Editing an antibody Fv against Cas2

A glutamine on one of the target's helices lay where the antibody's heavy chain (HC) and light chain (LC) converged. The target was the CRISPR-associated endoribonuclease Cas2 from Spirosomataceae. Every structure and binding outcome described here was computed, and none was measured.

Target sequence: MDKYYYLLMYDIGEDKRRTRLQKKLLKKEWCMLQYSVYIKYTNMVDITAMLPKLTPLVKEQEHDSLFYTRVHLSTLIDSPFASKLGQYLSEEIEQVFL

Starting Fv: VH: EVQLVESGGGLVQPGGSLRLSCAASGFNVKYYNIHWVRQAPGKGLEWVGWIFALVGKTDYADSVKGRFTISADTSKNTAYLQMNSLRAEDTAVYYCARNKGALDYWGQGTLVTVSS VL: DIQMTQSPSSLSASVGDRVTITCRASQDIRFPLAWYQQKPGKAPKLLIYSAFLLRSGVPSRFSGSGSGTDFTLTISSLQPEDFATYYCQQDFSNRLTFGQGTKVEIK

A model of the two together, with the target as the first chain:
Amino acid sequence: MDKYYYLLMYDIGEDKRRTRLQKKLLKKEWCMLQYSVYIKYTNMVDITAMLPKLTPLVKEQEHDSLFYTRVHLSTLIDSPFASKLGQYLSEEIEQVFL
Amino acid sequence: EVQLVESGGGLVQPGGSLRLSCAASGFNVKYYNIHWVRQAPGKGLEWVGWIFALVGKTDYADSVKGRFTISADTSKNTAYLQMNSLRAEDTAVYYCARNKGALDYWGQGTLVTVSS
Amino acid sequence: DIQMTQSPSSLSASVGDRVTITCRASQDIRFPLAWYQQKPGKAPKLLIYSAFLLRSGVPSRFSGSGSGTDFTLTISSLQPEDFATYYCQQDFSNRLTFGQGTKVEIK
Repeated sequence: MDKYYYLLMYDIGEDKRRTRLQKKLLKKEWCMLQYSVYIKYTNMVDITAMLPKLTPLVKEQEHDSLFYTRVHLSTLIDSPFASKLGQYLSEEIEQVFL
Repeated sequence: EVQLVESGGGLVQPGGSLRLSCAASGFNVKYYNIHWVRQAPGKGLEWVGWIFALVGKTDYADSVKGRFTISADTSKNTAYLQMNSLRAEDTAVYYCARNKGALDYWGQGTLVTVSS
Repeated sequence: DIQMTQSPSSLSASVGDRVTITCRASQDIRFPLAWYQQKPGKAPKLLIYSAFLLRSGVPSRFSGSGSGTDFTLTISSLQPEDFATYYCQQDFSNRLTFGQGTKVEIK
């Protein structure tokens, strides 16, 4: 089962739903990089199992959104504000560069 | 067994310089933010700065910016705190700590005393 | 920078008491809030991270709560080894800041 770095991004206006989503992500070991941006080194099975638990908190009629993507960590660490990566990522960063 | 060990503390005169070392084992210092935190006698904890060696970035508390420099030698798995233009208020125990979601491992600390 | 204010600065309590320490941030920091325990002559020890997540090996009598600006550390039944100074710390910004500390003393 191949692992990749995934970014998950959301925009949820209602405070209670937003807080609930954030707690679910933190409990599943997602790391907060920025407001509403989380990262995790995981496989697609984990992503697929998690999404149904999050989607009830996302109300499209309230202009909420949530999406995710796989990222090349080498590109992300070149950004001017990459210091957050060193606070939340594990030694598994080394595997991305090897 | 993640471990950090500070060294290099001692007595120094105001205006002097001192270099502290933070030798790490059980993890690769290159891939973690390494923080320096100090504690003056009888006082609380004060953040000094950090380094992320993988990308070569640092940041510093305003109280030390321009006087202190944090660096790392990844081949020795060691971070350094170069302290210049030392003042009496820099007297403290200096800790290094690894950040992994929080400061999860700390060294034992090394005492720096700045006195005439 | 984000200011962290702890309350109280000190308290006296007996073994078995429920102890509550609060921490307030000067701005909304969401969840990146940690709690540390420090005993005299020792380095701080991480207890709680992300405001509510207990570090492995920390006794379950310790718990954390809150988000945004108001955070609480609770010790449900104080033990003799819990007499120490406690610090909160925000990790929301790159520039970490600590609360001033709360000393928990034996009655």

Numbering runs sequentially along each chain. Binder residues carry HC or LC, and unprefixed residues belong to the target. That glutamine was Gln87. The HC loops covered it, along with Ser83, Gly86, Glu91 and Glu94, while LC aromatics lay against Gln22, Lys23, Leu26, Lys27, Met32 and Tyr35. Each variant was built on and compared with the incumbent, the best design so far.

The first variant was HC V55I + LC F31H. HC Val55 had grazed Ile77, and LC Phe31 had rested on Gln22, Lys23 and Leu26. The predicted outcome was a large loss of affinity. No reliable pose emerged. A polar imidazole may suit that leucine and lysine stem poorly, though the edits were not separated.

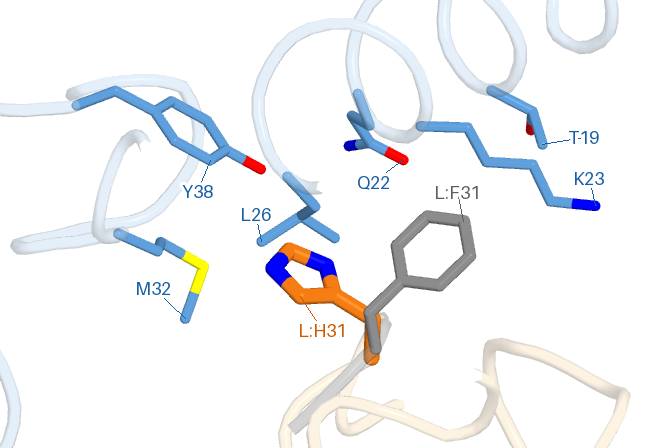
LC F31H near Gln22, Lys23 and Leu26, with the old side chain gray, the new one orange and target residues blue. These views use one predicted model apiece and draw its polar contacts as dashes; some don't hold up in repeat predictions, and the text doesn't count them.

In HC K57Y + LC L53S, the lysine had hydrogen-bonded to the Pro80 backbone and the leucine had touched Leu26. Upon these edits, the modelled complex formed less readily. The tyrosine only brushed Phe81, the serine made no lasting contact, and HC Tyr32 left Glu91. Either the lost bond or the lost hydrophobic cover could have been responsible.

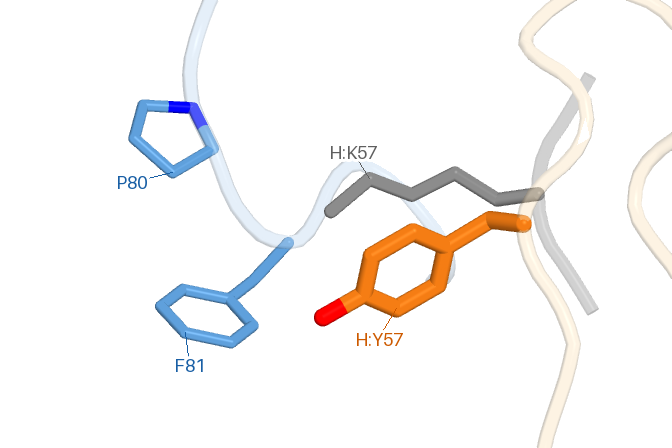
HC K57Y beside Pro80 and Phe81.

HC N33Q + HC H35K changed an asparagine that bonded to the Ser83 and Gly86 backbone and touched Gln87, plus a histidine without steady contact. The takeaway was that predicted binding held about steady. The glutamine kept the Ser83 bond but not the Gly86 one, and the lysine grazed Gln87. New bonds from HC Tyr32 to Glu91 and HC Asn99 to the Gln87 backbone may have compensated.

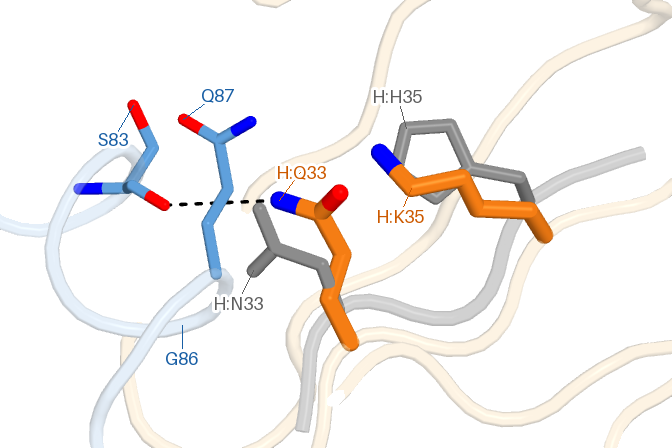
HC N33Q + HC H35K with Ser83, Gly86 and Gln87.

HC Y32L + LC S50D replaced a tyrosine lying on Glu91 and a serine at the edge of Leu26. This variant's computed grip was about as tight as before. The leucine skimmed Gly86 and Leu89, the aspartate settled against Leu26, and LC Asp28 lost its backbone bond to Tyr35. The ring on Glu91 seemed dispensable.

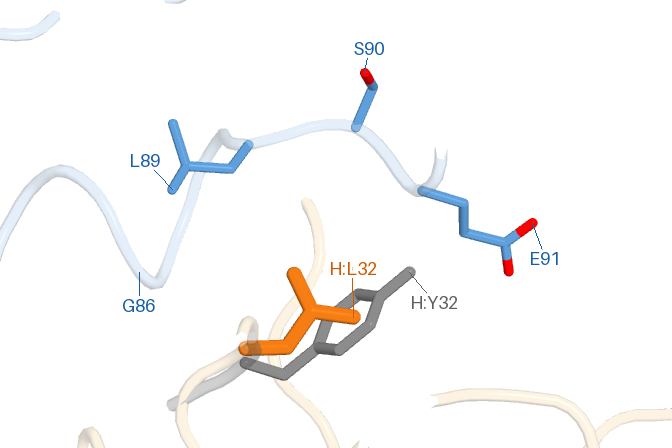
HC Y32L among Gly86, Leu89 and Glu91.

HC F52Y + LC F52Y added hydroxyls to two rings, the HC one on Ser83 and Gly86, the LC one on Lys23, Leu26 and Lys27. Introduced together, they gave a severely compromised predicted affinity. The complex could not be placed with confidence. Perhaps one ring sat too snugly to accept a hydroxyl, which needs both room and a bonding partner.

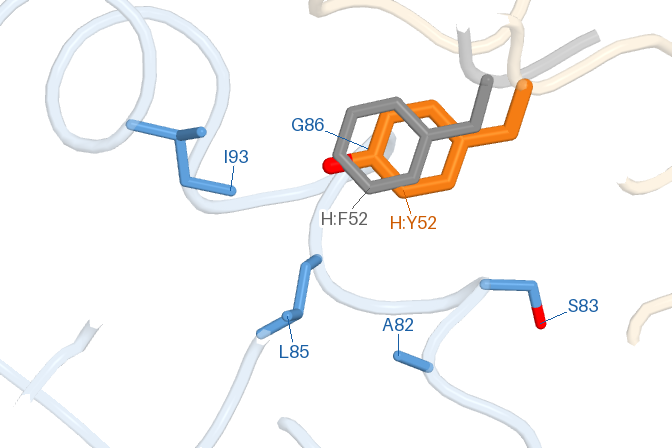
HC F52Y near Ala82, Ser83, Leu85 and Gly86.

In HC G26R + LC F31Y + LC S50A, the glycine had made no steady contact, while both LC residues had met Leu26, the serine only lightly. These edits impaired modelled binding. There was no trustworthy pose, but this was another setback involving a more polar ring at LC 31.

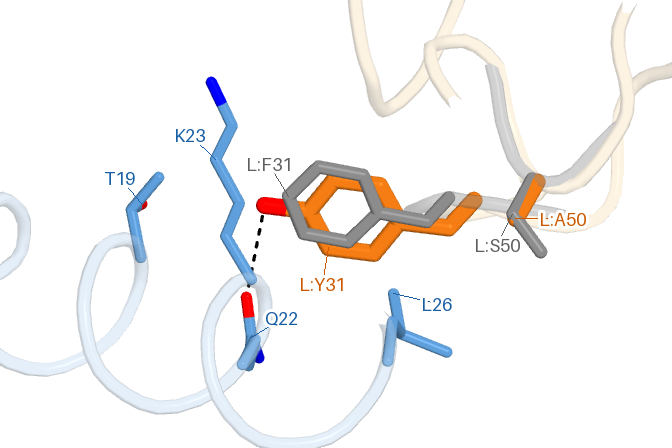
LC F31Y + LC S50A with Thr19, Gln22, Lys23 and Leu26.

HC F27Y + HC N33D + LC N94L altered a phenylalanine clear of the target and two asparagines that bonded to Ser83. The prediction was a steep fall in affinity. No dependable structure resulted. Aspartate cannot donate a side-chain hydrogen bond to a backbone carbonyl, and leucine's side chain forms none, so Ser83 may have lost both partners.

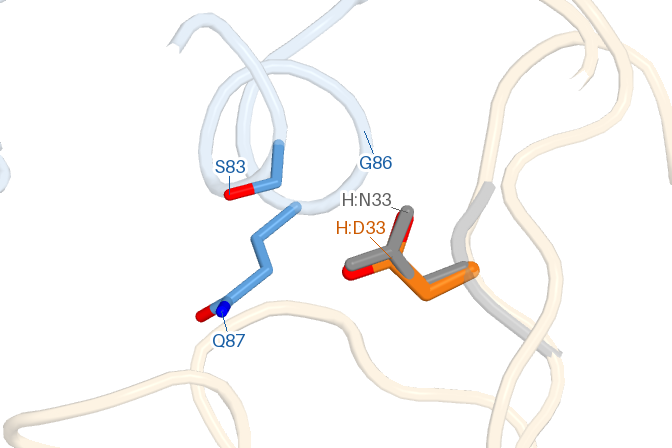
HC N33D facing Ser83, Gly86 and Gln87.

HC Y32R + LC F31M revisited the ring on Glu91 and the ring on Gln22, Lys23 and Leu26. The modelled complex formed about as readily as the incumbent's. The arginine bonded to the Leu89 backbone, and HC Phe52 also reached Leu89. The methionine retained Lys23 and Leu26, suggesting that nonpolar character mattered more than aromaticity at LC 31.

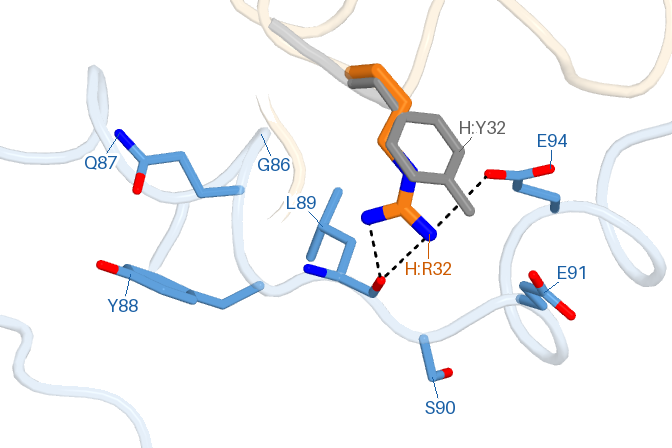
HC Y32R near Gly86, Leu89 and Glu91.

HC Y32I + HC N99R + LC L53F replaced residues resting on Glu91, Gln87 and Leu26, respectively. Here predicted binding deteriorated sharply. The pose was too uncertain to interpret. Since HC 32 had tolerated other side chains, added bulk at HC 99 or LC 53 was a plausible cause, although isoleucine's branching could not be excluded.

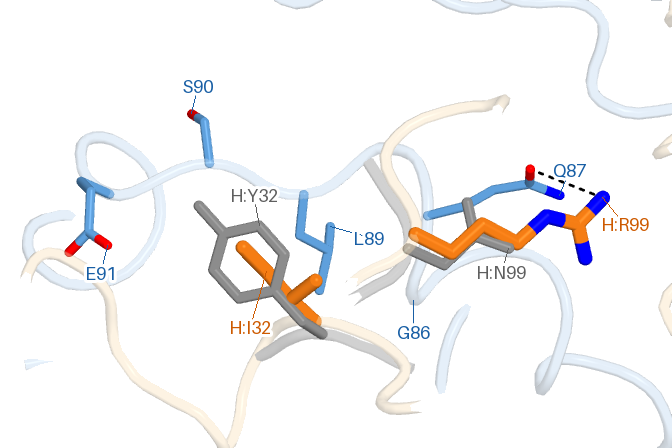
HC Y32I + HC N99R around Gln87, Leu89 and Glu91.

In HC Y31D + LC F92Y, the tyrosine had leaned on Glu94, and the phenylalanine had covered Met32 and Tyr35 while its backbone bonded to Lys84. The variant's expected grip was far looser. No convincing pose was found. A carboxylate beside Glu94 could be repelled, and a hydroxyl might disturb the packing at Met32.

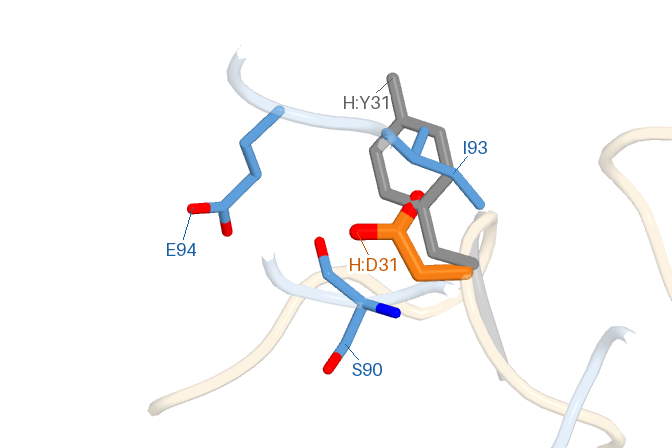
HC Y31D beside Ser90, Ile93 and Glu94.

HC W50Q + LC S50R + LC F92Y removed the indole on Ser83, enlarged the serine near Leu26 and again changed the ring on Met32 and Tyr35. The resulting computed affinity was badly compromised. The binding mode was unresolved. LC F92Y had now featured in two large losses, but shedding the indole or putting arginine near the target's lysines could also have hurt.

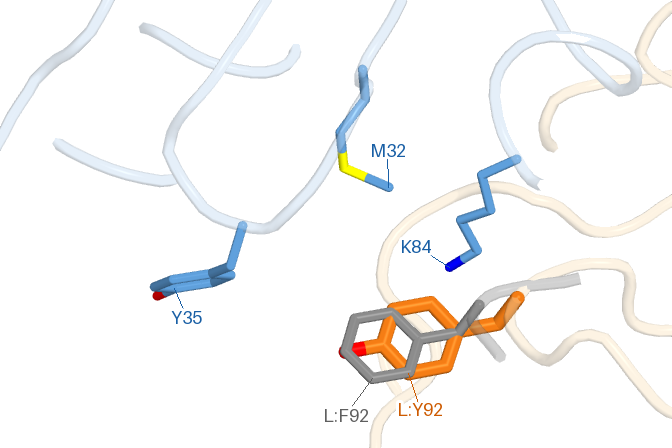
LC F92Y with Met32, Tyr35 and Lys84.

HC G101S + LC L53D + LC S93L changed a glycine bonded backbone to backbone with Gln87, the leucine on Leu26, and a serine grazing Lys84 and Gln87. Together they greatly impaired predicted binding. No pose was credible. A charge against Leu26 seemed a likely liability, and every variant replacing LC Leu53 had fared worse, though always with other edits.

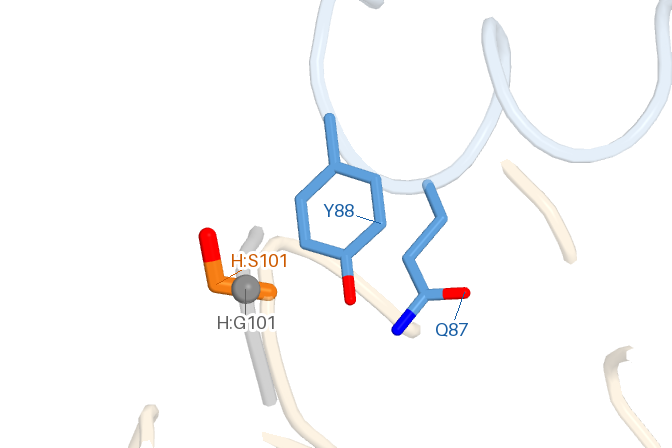
HC G101S next to Gln87 and Tyr88.

LC F31Y + LC F52M altered both rings on Lys23 and Leu26, which also reached Gln22 and Lys27, respectively. A large loss of affinity was predicted. Again no pose could be trusted. The result fitted a dislike of polar rings at LC 31, without clearing the methionine.

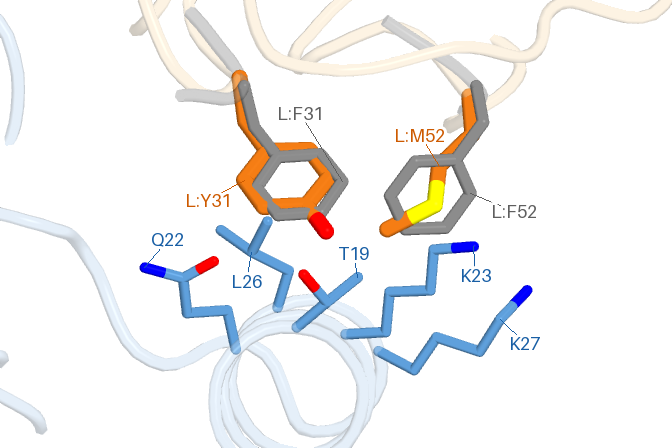
LC F31Y + LC F52M along Gln22, Lys23, Leu26 and Lys27.

In HC N28G + LC R30I + LC F52I, the asparagine had brushed Glu94, the arginine had lain on Tyr35 close to the like-charged Arg18, and the phenylalanine had spanned Lys23, Leu26 and Lys27. In the model, the complex formed about as readily as before. The glycine's backbone bonded to Glu94, LC Ile30 met Met32 and Tyr35, and LC Ile52 kept only Lys23. Relief of repulsion may have offset the lost packing.

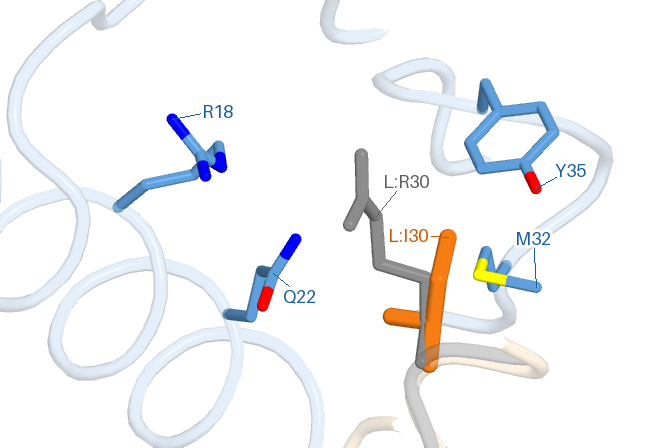
LC R30I among Arg18, Met32 and Tyr35.

HC Y32G + LC R30Y removed the ring on Glu91 and the positive charge near Arg18. This time predicted binding improved, and the variant became the incumbent. LC Tyr30 lay on Tyr35, which LC Asp28 and LC Phe92 released. HC Gly32 merely grazed Gly86, but HC Phe52 reached Leu89, HC Lys100 bonded to the Leu89 backbone, and LC Leu53 met Lys27. Less repulsion and more room for neighbouring loops could both have helped, and neither edit was tested alone.

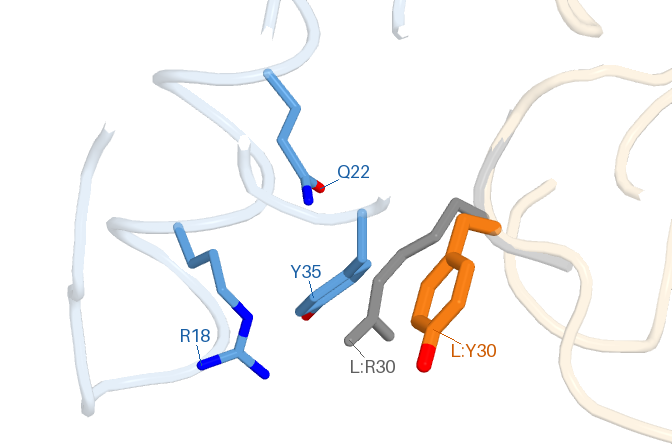
LC R30Y near Arg18, Gln22 and Tyr35.

On that background came HC F27Y + HC N33S + HC K57Y. The phenylalanine had no steady contact, the asparagine bonded to Ser83 and Gly86, and the lysine now only skimmed Ser79 and Phe81 through Ser83. The modelled grip was essentially unchanged. HC Tyr27 reached Glu91, HC Ser33 bonded to the Gly86 backbone and HC Tyr57 rested on Ser83, while HC Lys100 lost its bond. Both tyrosines were tolerable here, shifting suspicion toward their partners in the earlier losses.

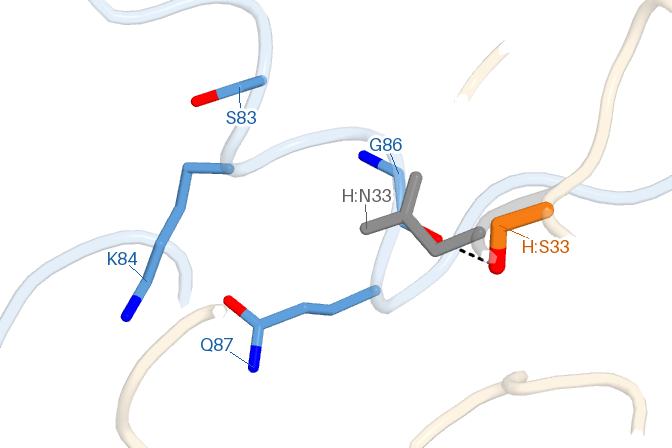
HC N33S with Ser83, Gly86 and Gln87.

HC N28T + HC N33Q replaced one asparagine now bonded to Glu94 and another bonded to Ser83 and Gly86. Predicted affinity was roughly conserved. The threonine only brushed Glu94, whereas the glutamine kept both backbone partners and added a bond to Gln87. Neutral hydrogen-bond donors seemed largely interchangeable at HC 33.

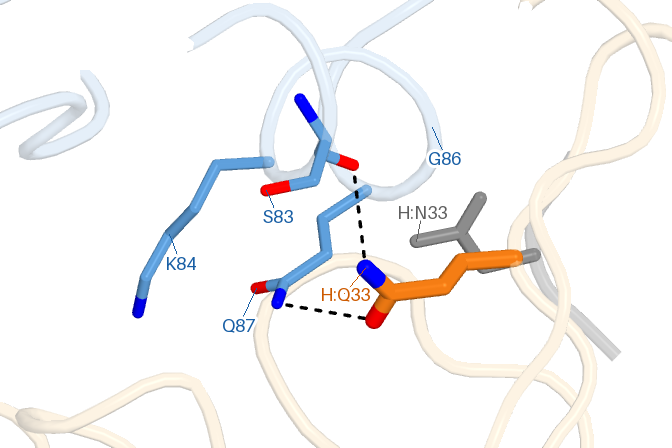
HC N33Q against Ser83, Gly86 and Gln87.

In HC Y31M + HC G101R + LC P32G, the tyrosine had lain on Ile93 and Glu94, the glycine had grazed Gln87 and Tyr88, and the proline had touched Met32. These edits improved predicted binding, giving a new incumbent. The methionine met Glu94 and Phe97, and the arginine extended to Cys31 and Tyr88. LC Gly32 made no steady contact, and LC Ser50 and LC Asp91 lost their holds on Leu26 and Gln87. The new HC packing probably outweighed those losses, although the credit could not be divided.

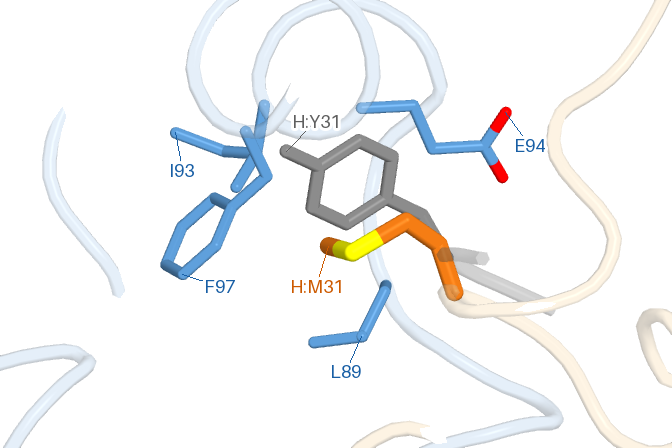
HC Y31M among Ile93, Glu94 and Phe97.

That variant was the best overall, carrying HC Y31M + HC Y32G + HC G101R + LC R30Y + LC P32G. Its predicted binding was far better than the starting design's, with moderate confidence in the interface.

Final Fv: VH: EVQLVESGGGLVQPGGSLRLSCAASGFNVKMGNIHWVRQAPGKGLEWVGWIFALVGKTDYADSVKGRFTISADTSKNTAYLQMNSLRAEDTAVYYCARNKRALDYWGQGTLVTVSS VL: DIQMTQSPSSLSASVGDRVTITCRASQDIYFGLAWYQQKPGKAPKLLIYSAFLLRSGVPSRFSGSGSGTDFTLTISSLQPEDFATYYCQQDFSNRLTFGQGTKVEIK

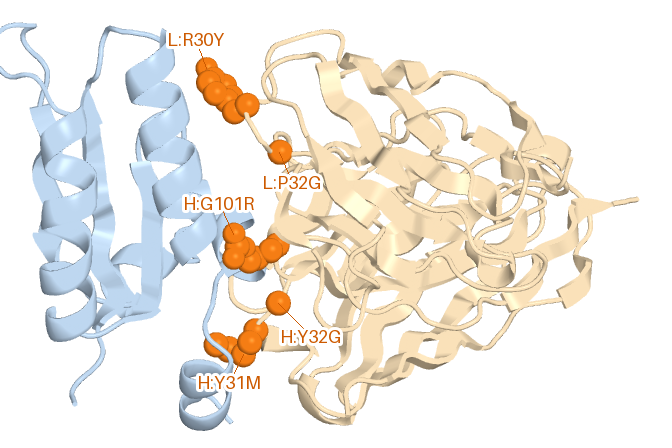
The final complex, with the target pale blue, the binder pale orange and side chains differing from the start as orange spheres.

The predictions favored nonpolar cover for Lys23, Leu26 and Lys27 from LC Phe31, Phe52 and Leu53, and uncharged aromatics at LC 30 and 92 over Met32 and Tyr35. Around Ser83 through Gln87, they favored keeping HC Trp50 and Phe52 for packing, with neutral hydrogen-bonding side chains at HC 33 and LC 94. The best model paired glycine at HC 32 with methionine at HC 31 toward Phe97 and arginine at HC 101 on Tyr88, while HC Arg98 and Lys100 formed salt bridges with Glu91 and Glu94.

With the caution that edits always came in groups, the predictions argued against polar rings at LC 31, hydroxyls on the phenylalanines at HC 52, LC 52 and LC 92, aspartate at HC 31 or 33, replacing LC Leu53, and positive charge beside Arg18.